Target: helix-turn-helix domain containing protein from an uncultured Caudovirales phage.

Target sequence: MSSEIKAMNLPRQQAKLYAALASGTDVLIDDLFRILMDREPPKTAQQHLGPYIVKLNRRLQTHGMVVSPGALKRTYALKKLQVQK

Starting antibody Fv, numbered sequentially along each chain: VH: QVQLVQSGAEVKKPGASVKVSCKASGYDILLGNIHWVRQAPGQGLEWMGTIIVVIGRTNYAQKFQGRVSMTRDTSTSTVYMELSSLRYEDTAVYYCARDEPVVYFTGGGGFSRTLMYWGQGTLVTVSS VL: QSVLTQPASVSGSPGQSITISCTGTSSDVGGFGYVSWYQQHPGKAPKLMIYEDSKRPSGVSSRFSGSKSGNTASLTISGLQAEDEADYYCFSTGSNNRYVFGGGTKLTVL

A model of the two together, with the target as the first chain:
């Protein structure tokens, strides 16, 4: 197991989201919904994901990472946390 | 203990397909990605592609586009690689390898993959 | 497709140090991707020796070290031993997030 996953001590749902997003690609909202809910995503899937993304970001930001909207429509991507001075 | 156990050796005729399995144990297969790497006799390692197991998305080497399919069965903790339209030059040992789900940012958010755990290999022989 | 160039073979005597090179381009070895190195003994699966250009996994001897300068990564093995005789491969991100191995280097310990 990588040192970053160990250090973050992610709960299982957050670990699954991280595993998809750490692929290095934009990840469809529908794919993330299926990971969490194990059913076909509704049109409101992004709203259902919001709280989970917020919780994940609280853990990620202490490790210099953030999940935010990807370049492709209806996706999220894992990015380096940029700090403005 | 992380283990990747592959299906047994296969002999195939030209034009056929082969499907190699890779069963994971000792970790949740959803939390790591699986690469497929082959090695022809006396030759080097050749990366074939990767499956992002948790979502089932794939990224194939250009050489294998259209001939390779990587799939998963999460209920059995197993991934598969299927290579179609087999030719003599496809004779090789096929490995699955687990990628650690680690993100490294270098100068612009690039990603690095580390193949820590490997299966034992599956010999596929293509002969008439 | 990107090709990472390694010498076909290198040799050294027990106790010596040797270095294996891996030369790519500014878009792979010299770019944003990290280099990892794999050792393979005959009939066995490859084993990770170096990751992130220079880090060693747990259980890998400190005799193995990695470095990178410009478009060339290097694996150095000090205090050569008979069991170091194997094939060695570098691995990096190629174009379009497609990965590539180097051609491999056969190390002979004389």
């Amino acid at each position: 197991m990588s040192s970053e996953i160990k250090a973050m001590n992610l709960p299982r749902q957050q670990a699954k989201l991280y595993a998809a997003l750490a692929s290095g690609t934009d990840v469809l909202i529908d794919d993330l919904f299926r990971i969490l809910m194990d059913r076909e995503p509704p049109k409101t899937a992004q709203q259902h994901l919001g709280p989970y993304i917020v919780k994940l970001n609280r853990r990620l930001q202490t490790h210099g990472m953030v999940v935010s909207p990807g370049a492709l429509k209806r996706t999220y991507a894992l990015k380096k946390l940029q700090v403005q001075k | 203990q992380v283990q990747l156990v592959q299906s047994g050796a296969e002999v195939k005729k030209p034009g056929a397909s082969v499907k190699v399995s890779c069963k994971a144990s000792g970790y949740d297969i959803l939390l790591g990605n699986i690469h497929w790497v082959r090695q022809a006799p006396g030759q080097g390692l050749e990366w074939m592609g990767t499956i992002i197991v948790v979502i089932g998305r794939t990224n194939y080497a250009q050489k294998f586009q259209g001939r390779v399919s990587m799939t998963r069965d999460t209920s059995t903790s197993t991934v598969y690689m299927e290579l179609s339209s087999l030719r003599y030059e496809d004779t090789a040992v096929y490995y699955c390898a687990r990628d650690e789900p680690v993100v490294y940012f270098t100068g612009g958010g690039g990603f690095s993959r580390t193949l820590m755990y490997w299966g034992q290999g599956t010999l596929v022989t293509v002969s008439s | 497709q990107s090709v990472l160039t390694q010498p076909a073979s290198v040799s050294g005597s027990p106790g010596q140090s040797i270095t294996i090179s891996c030369t790519g381009t500014s878009s792979d070895v010299g770019g944003f991707g990290y280099v990892s190195w794999y050792q393979q003994h005959p009939g066995k699966a490859p084993k990770l020796m170096i990751y992130e250009d220079s880090k060693r996994p747990s259980g890998v001897s400190s005799r193995f070290s990695g470095s990178k300068s410009g478009n060339t990564a290097s694996l150095t093995i000090s205090g050569l031993q008979a069991e170091d005789e194997a094939d060695y491969y570098c691995f990096s991100t190629g174009s379009n997030n497609r990965y590539v191995f180097g051609g491999g280097t056969k190390l002979t310990v004389l």

All structures and outcomes described here were computed, and none was measured.

## Trial 1: heavy-chain 52, 55 and 113

With heavy-chain Ile52Leu, Ile55Phe and Arg113Met, the binder was predicted to bind far less avidly. In CDR-H2, Ile52 had rested against target Ser23, and Ile55 against target Asp31 and Ile35. In CDR-H3, Arg113 had hydrogen-bonded to the backbone of target Ala22 and Ser23, which methionine's side chain cannot do. The variant had no reliable placement, and the damage could not be assigned to any one replacement.

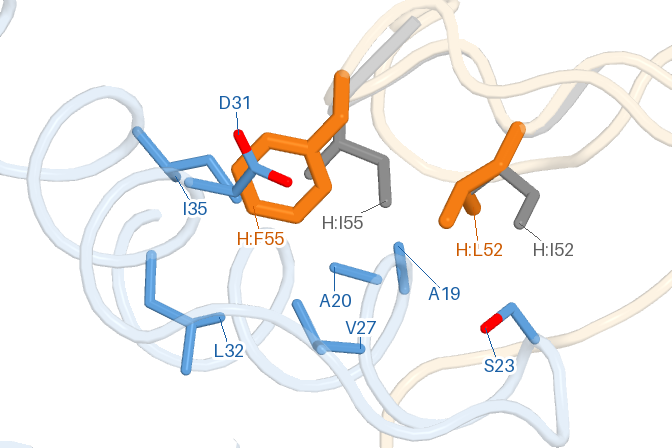
Heavy-chain Ile52Leu and Ile55Phe are laid onto the earlier pose near target Ser23, Asp31 and Ile35, with old side chains gray, new ones orange and target residues blue. In every panel, a dashed line is a polar contact in that particular model; a bond that most other predictions lack is treated as absent in the text.

## Trial 2: heavy-chain 113

With heavy-chain Arg113Asn alone, predicted binding weakened, and the binder's position was again uncertain. Asparagine can donate hydrogen bonds but is much shorter than arginine, so it may have failed to reach the backbone of target Ala22 and Ser23. The starting design remained the running best.

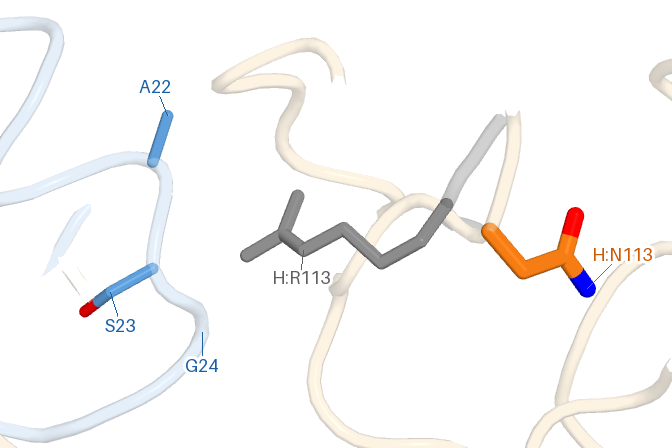
Heavy-chain Arg113Asn is overlaid on the earlier pose beside target Ala22, Ser23 and Gly24.

## Trial 3: light-chain 97

Bearing light-chain Asn97Met, the binder was expected to bind with about the same strength. In CDR-L3, the asparagine had only grazed target Gly24, whereas methionine lay against target Thr25. Heavy-chain Pro101 and Val103 also gained contact with target Ser2 and Met65, respectively. These additions brought no evident benefit, and the replacement was not kept.

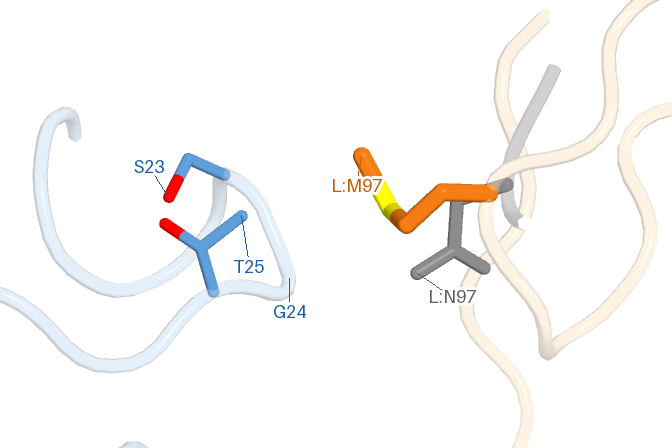
Light-chain Asn97Met is shown with target Ser23, Gly24 and Thr25.

## Trial 4: heavy-chain 117

Heavy-chain Tyr117Val was evaluated, and its predicted effect on binding was favorable. Neither residue at this CDR-H3 position touched the target consistently. Heavy-chain Pro101 gained contact with target Ser2, but it had also done so without benefit in trial 3, so the contacts did not explain the result. The variant became the running best.

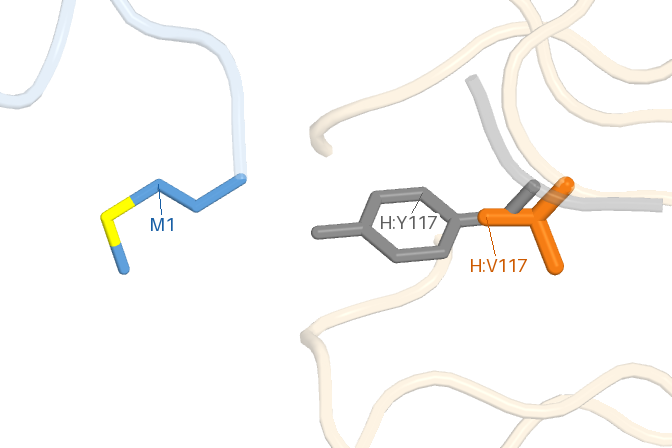
Heavy-chain Tyr117Val is shown with target Met1.

## Trial 5: heavy-chain 111

Judged against the running best, heavy-chain Phe111Ala diminished predicted binding. The CDR-H3 phenylalanine had lain against target Gly24, where the absence of a side chain can let a ring approach closely. Alanine made no lasting contact. Heavy-chain Arg113 also lost its hydrogen bond to target Ala22, while heavy-chain Ile55 and Pro101 lost contact with target Asp31 and Ser2, respectively. The ring may therefore have steadied the wider interface, and it was retained.

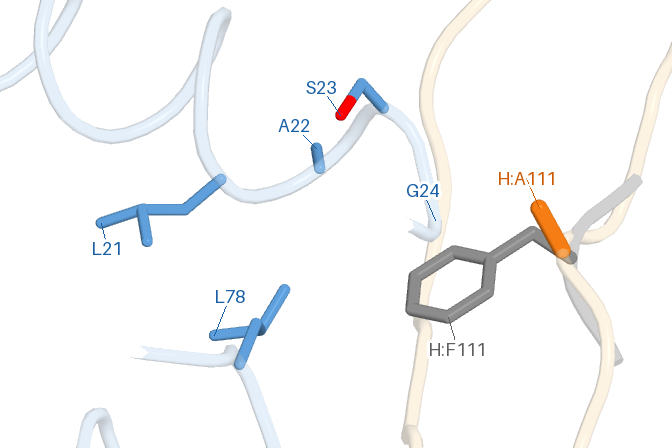
Heavy-chain Phe111Ala is shown near target Ala22, Gly24 and Leu78.

## Trial 6: heavy-chain 27, 28 and 57

Heavy-chain Tyr27Asp, Asp28Gly and Arg57Asp together made predicted binding far weaker. In CDR-H1, Tyr27 had only brushed target Met1, but Asp28 had formed a salt bridge with target Arg12. Arg57 in CDR-H2 had formed another with target Asp31. No dependable pose emerged for the discarded variant. Removing both bridges and putting a negative charge near target Asp31 was a plausible cause, although no replacement was isolated.

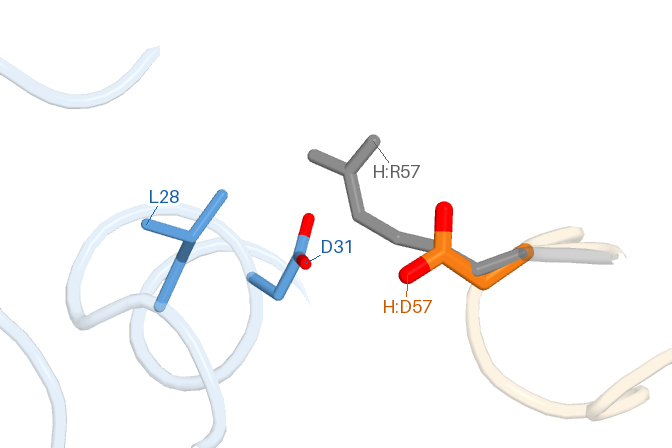
Heavy-chain Arg57Asp is superimposed on the earlier pose near target Leu28 and Asp31.

## Trial 7: heavy-chain 107

With heavy-chain Gly107Pro, the binder was predicted to bind more avidly. Neither residue made a steady target contact, but heavy-chain Pro101 gained packing against target Ile5 and a backbone hydrogen bond to target Tyr18. Heavy-chain Arg57 also came near the like-charged target Arg34. Proline restricts a backbone that glycine leaves flexible, so it may have held CDR-H3 in a shape suited to the target. The variant became the running best.

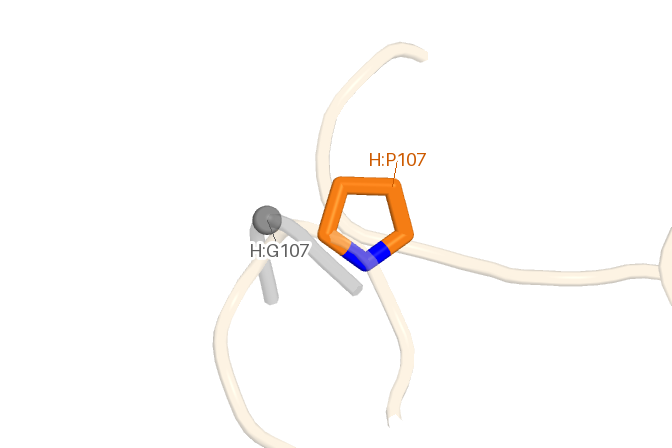
Heavy-chain Gly107Pro is shown with no target residue close enough to be drawn.

## Trial 8: heavy-chain 54, 111 and 113

With heavy-chain Val54Thr, Phe111His and Arg113His, predicted binding weakened greatly. Val54 in CDR-H2 had nestled among target Lys16, Ala19, Ala20 and Ile35, and Phe111 by now touched target Ala22, Gly24 and Leu78. The variant could not be placed with confidence and was dropped. Threonine and histidine probably suited these largely nonpolar surfaces poorly, and His113 lacked arginine's reach toward the target backbone, but the effects could not be separated.

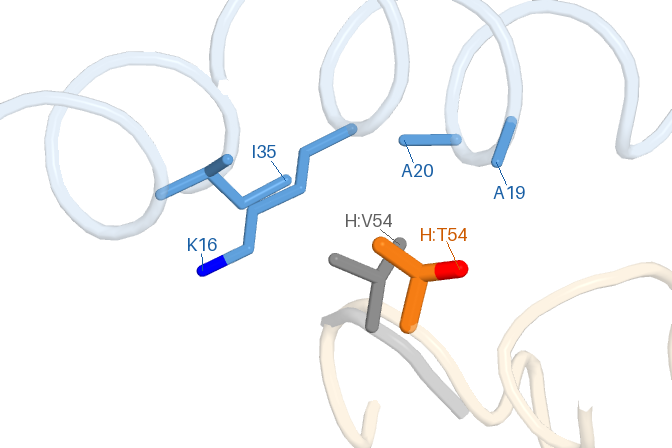
Heavy-chain Val54Thr is shown among target Lys16, Ala19, Ala20 and Ile35.

## Trial 9: heavy-chain 55, 101 and 110

Bearing heavy-chain Ile55Leu, Pro101Val and Gly110Arg, the binder was expected to bind less strongly. Leu55 touched target Ala20 instead of Asp31 and Ile35. Val101 merely grazed target Ala22, lacking proline's contacts with target Ser2, Ile5 and Tyr18, and position 110 stayed out of steady contact. Heavy-chain Arg57 gained a hydrogen bond to target Thr25, and heavy-chain Phe111 took up packing on target Ser23 as Arg113 lost it. The losses apparently outweighed the gains, and the set was not kept.

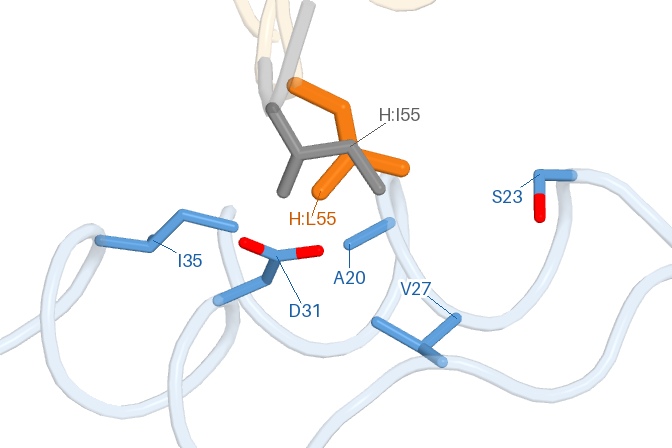
Heavy-chain Ile55Leu is shown near target Ala20, Asp31 and Ile35.

## Trial 10: heavy-chain 30 and 31, light-chain 99

Heavy-chain Leu30Gly and Leu31Met were evaluated with light-chain Tyr99Arg, and the prediction was unfavorable. In CDR-H1, Gly30 kept only a faint contact with target Ala19, where leucine had also brushed target Arg12 and Lys16. Met31 retained target Ala15 and Lys16 and exchanged Met1 for Ile5 and Ala19. Light-chain Arg99 hydrogen-bonded to target Thr25 and the Ser23 backbone, where tyrosine had made only glancing contact.

However, the pose shifted, and heavy-chain Ile52 and Val54 lost contact with target Ser23 and Ala20, respectively. The new bonds may have come at the expense of CDR-H2 packing. The running best stood.

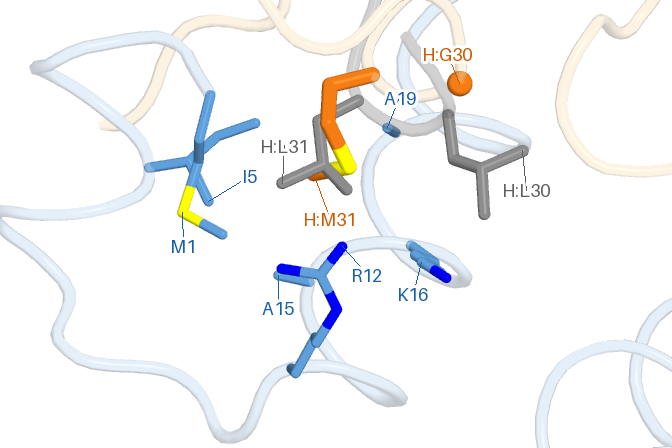
Heavy-chain Leu30Gly and Leu31Met are shown near target Ile5, Ala15, Lys16 and Ala19.

## Trial 11: heavy-chain 111

Judged against the running best, heavy-chain Phe111Asn greatly diminished predicted binding. Asparagine held none of the ring's contacts with target Ala22, Gly24 and Leu78, and heavy-chain Pro101 lost its interactions with target Ile5 and Tyr18. Together with the alanine result, this suggested that the position needed a large hydrophobic side chain. Phenylalanine stayed.

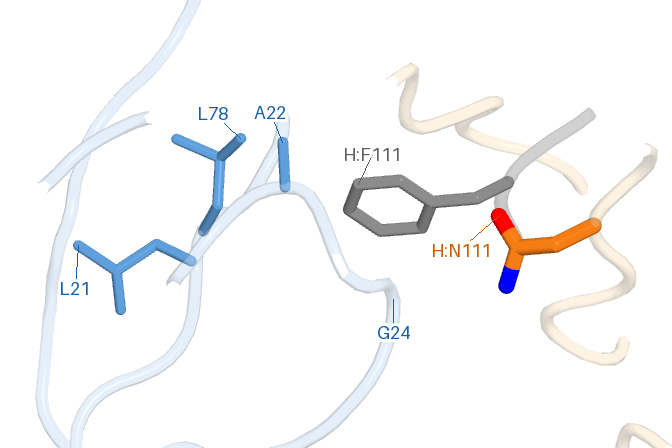
Heavy-chain Phe111Asn is shown with target Leu21, Ala22, Gly24 and Leu78.

## Trial 12: heavy-chain 55 and 98, light-chain 99

Heavy-chain Ile55Val and Arg98Tyr with light-chain Tyr99Glu made predicted binding far weaker. The shorter Val55 kept target Ile35 but lost Asp31. Heavy-chain position 98 traded a faint contact with target Ser2 for one with Met8, and light-chain Glu99 lacked tyrosine's slight contact with target Ser23. Heavy-chain Pro101 also left target Ser2 and Ile5. These modest changes did not fully explain so large a decline, and the variant was set aside.

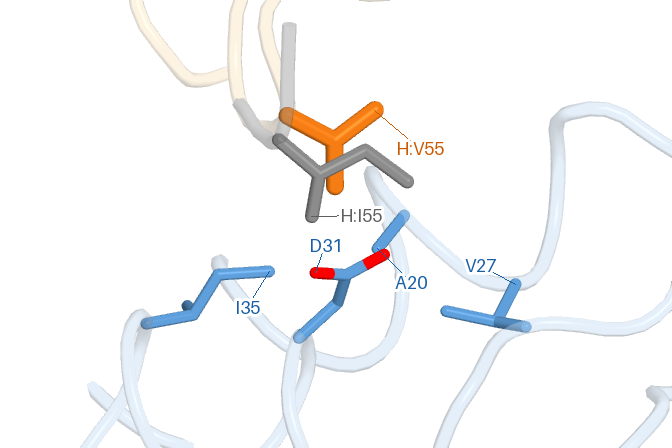
Heavy-chain Ile55Val is shown with target Ala20, Val27, Asp31 and Ile35.

## Trial 13: heavy-chain 32, 101 and 104

With heavy-chain Gly32Tyr, Pro101Val and Tyr104Arg, the binder was predicted to bind more avidly. Tyr32 in CDR-H1 lightly touched target Ala19, where glycine had made no steady contact. Val101 kept the backbone hydrogen bond to target Tyr18 but gave up packing on Ser2 and Ile5, and position 104 engaged the target neither before nor after.

Heavy-chain Asn33 gained a hydrogen bond to the target Ala19 backbone, and heavy-chain Ile52 gained packing on target Ala20. A closer fit to this helix may have explained the improvement. No single replacement could be credited, and Pro101Val had also been part of the weaker variant in trial 9. All three were carried into the new running best.

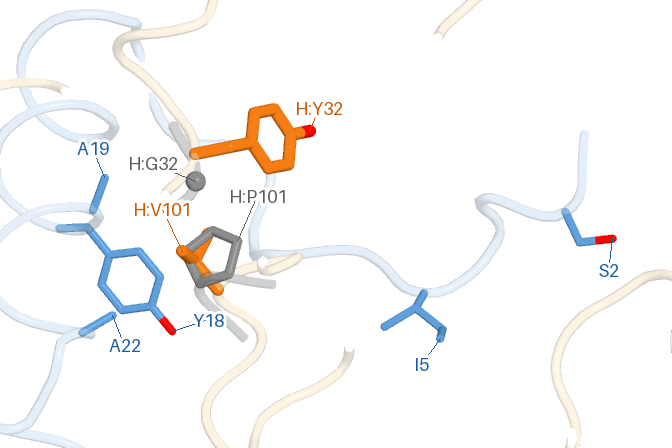
Heavy-chain Gly32Tyr and Pro101Val are shown near target Ser2, Ile5, Tyr18 and Ala19.

## Trial 14: heavy-chain 103

With heavy-chain Val103Ile, predicted binding weakened. The CDR-H3 valine had made a backbone hydrogen bond to target Tyr18 and fitted among target Tyr18, Ala22, Met65 and Leu78. Isoleucine kept only the packing on Tyr18 and Met65. Its extra carbon probably prevented it from seating fully in a tight site, and valine was retained.

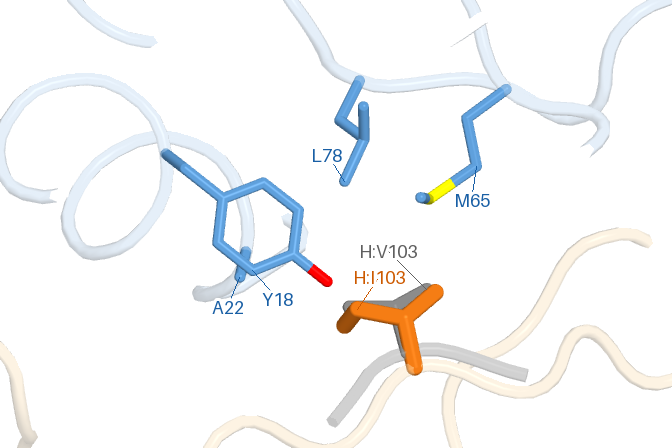
Heavy-chain Val103Ile is shown among target Tyr18, Ala22, Met65 and Leu78.

## Trial 15: heavy-chain 57, light-chain 51 and 97

Bearing heavy-chain Arg57Tyr and light-chain Tyr51Leu and Asn97Thr, the binder was expected to bind less strongly. Tyr57 touched target Val27 and hydrogen-bonded to target Asp31, avoiding the like charge of target Arg34 but forfeiting the salt bridge. The light-chain replacements removed framework Tyr51's packing on target Ile5 and Asn97's hydrogen bond to the target Gly24 backbone. Heavy-chain Val101 also lost its bond to target Tyr18. Any of these losses could have contributed, and the set was not kept.

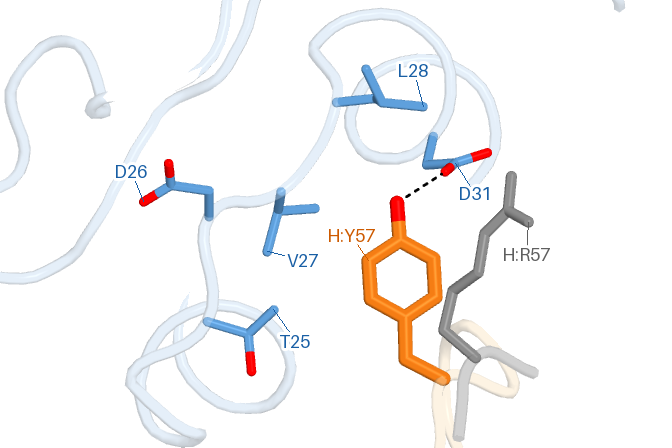
Heavy-chain Arg57Tyr is shown near target Val27, Leu28 and Asp31.

## Overall best design

The trial 13 variant was the overall best, carrying heavy-chain Gly32Tyr, Pro101Val, Tyr104Arg, Gly107Pro and Tyr117Val. It was predicted to bind far better than the starting design, with a confidently modelled interface.

Final sequence: VH: QVQLVQSGAEVKKPGASVKVSCKASGYDILLYNIHWVRQAPGQGLEWMGTIIVVIGRTNYAQKFQGRVSMTRDTSTSTVYMELSSLRYEDTAVYYCARDEVVVRFTPGGGFSRTLMVWGQGTLVTVSS VL: QSVLTQPASVSGSPGQSITISCTGTSSDVGGFGYVSWYQQHPGKAPKLMIYEDSKRPSGVSSRFSGSKSGNTASLTISGLQAEDEADYYCFSTGSNNRYVFGGGTKLTVL

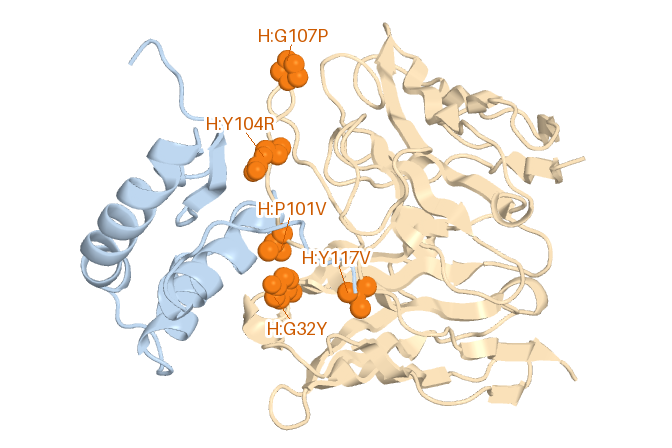
The final complex is shown with the target pale blue, the binder pale orange and the side chains that differ from the start as orange spheres.

## What the predictions favored

The predictions favored hydrophobic cover of the target helix from Ala15 to Ser23 and of nearby target Ile35, Met65 and Leu78, supplied by heavy-chain Leu30, Leu31, Ile52, Val54, Ile55, Val103, Phe105 and Phe111. Heavy-chain Val102, Thr114 and Met116 and light-chain Tyr51 covered target Ile5. Heavy-chain Asn33 and Arg113 and light-chain Asn97 bonded to the target backbone, while heavy-chain Asp28 and Arg57 complemented target Arg12 and Asp31.

Single replacements gave the firmest guidance, all in the heavy chain: compact valine at 103, a large hydrophobic ring at 111 and long, hydrogen-bonding arginine at 113. Proline at 107 and valine at 117 were favored without steady target contact, possibly through loop shape. The predictions argued against extra bulk at 103, small or polar residues at 111 and a shorter side chain at 113. Less certainly, since these changes came only in combinations, they argued against giving up the salt bridges or disturbing the branched hydrophobic residues of CDR-H2.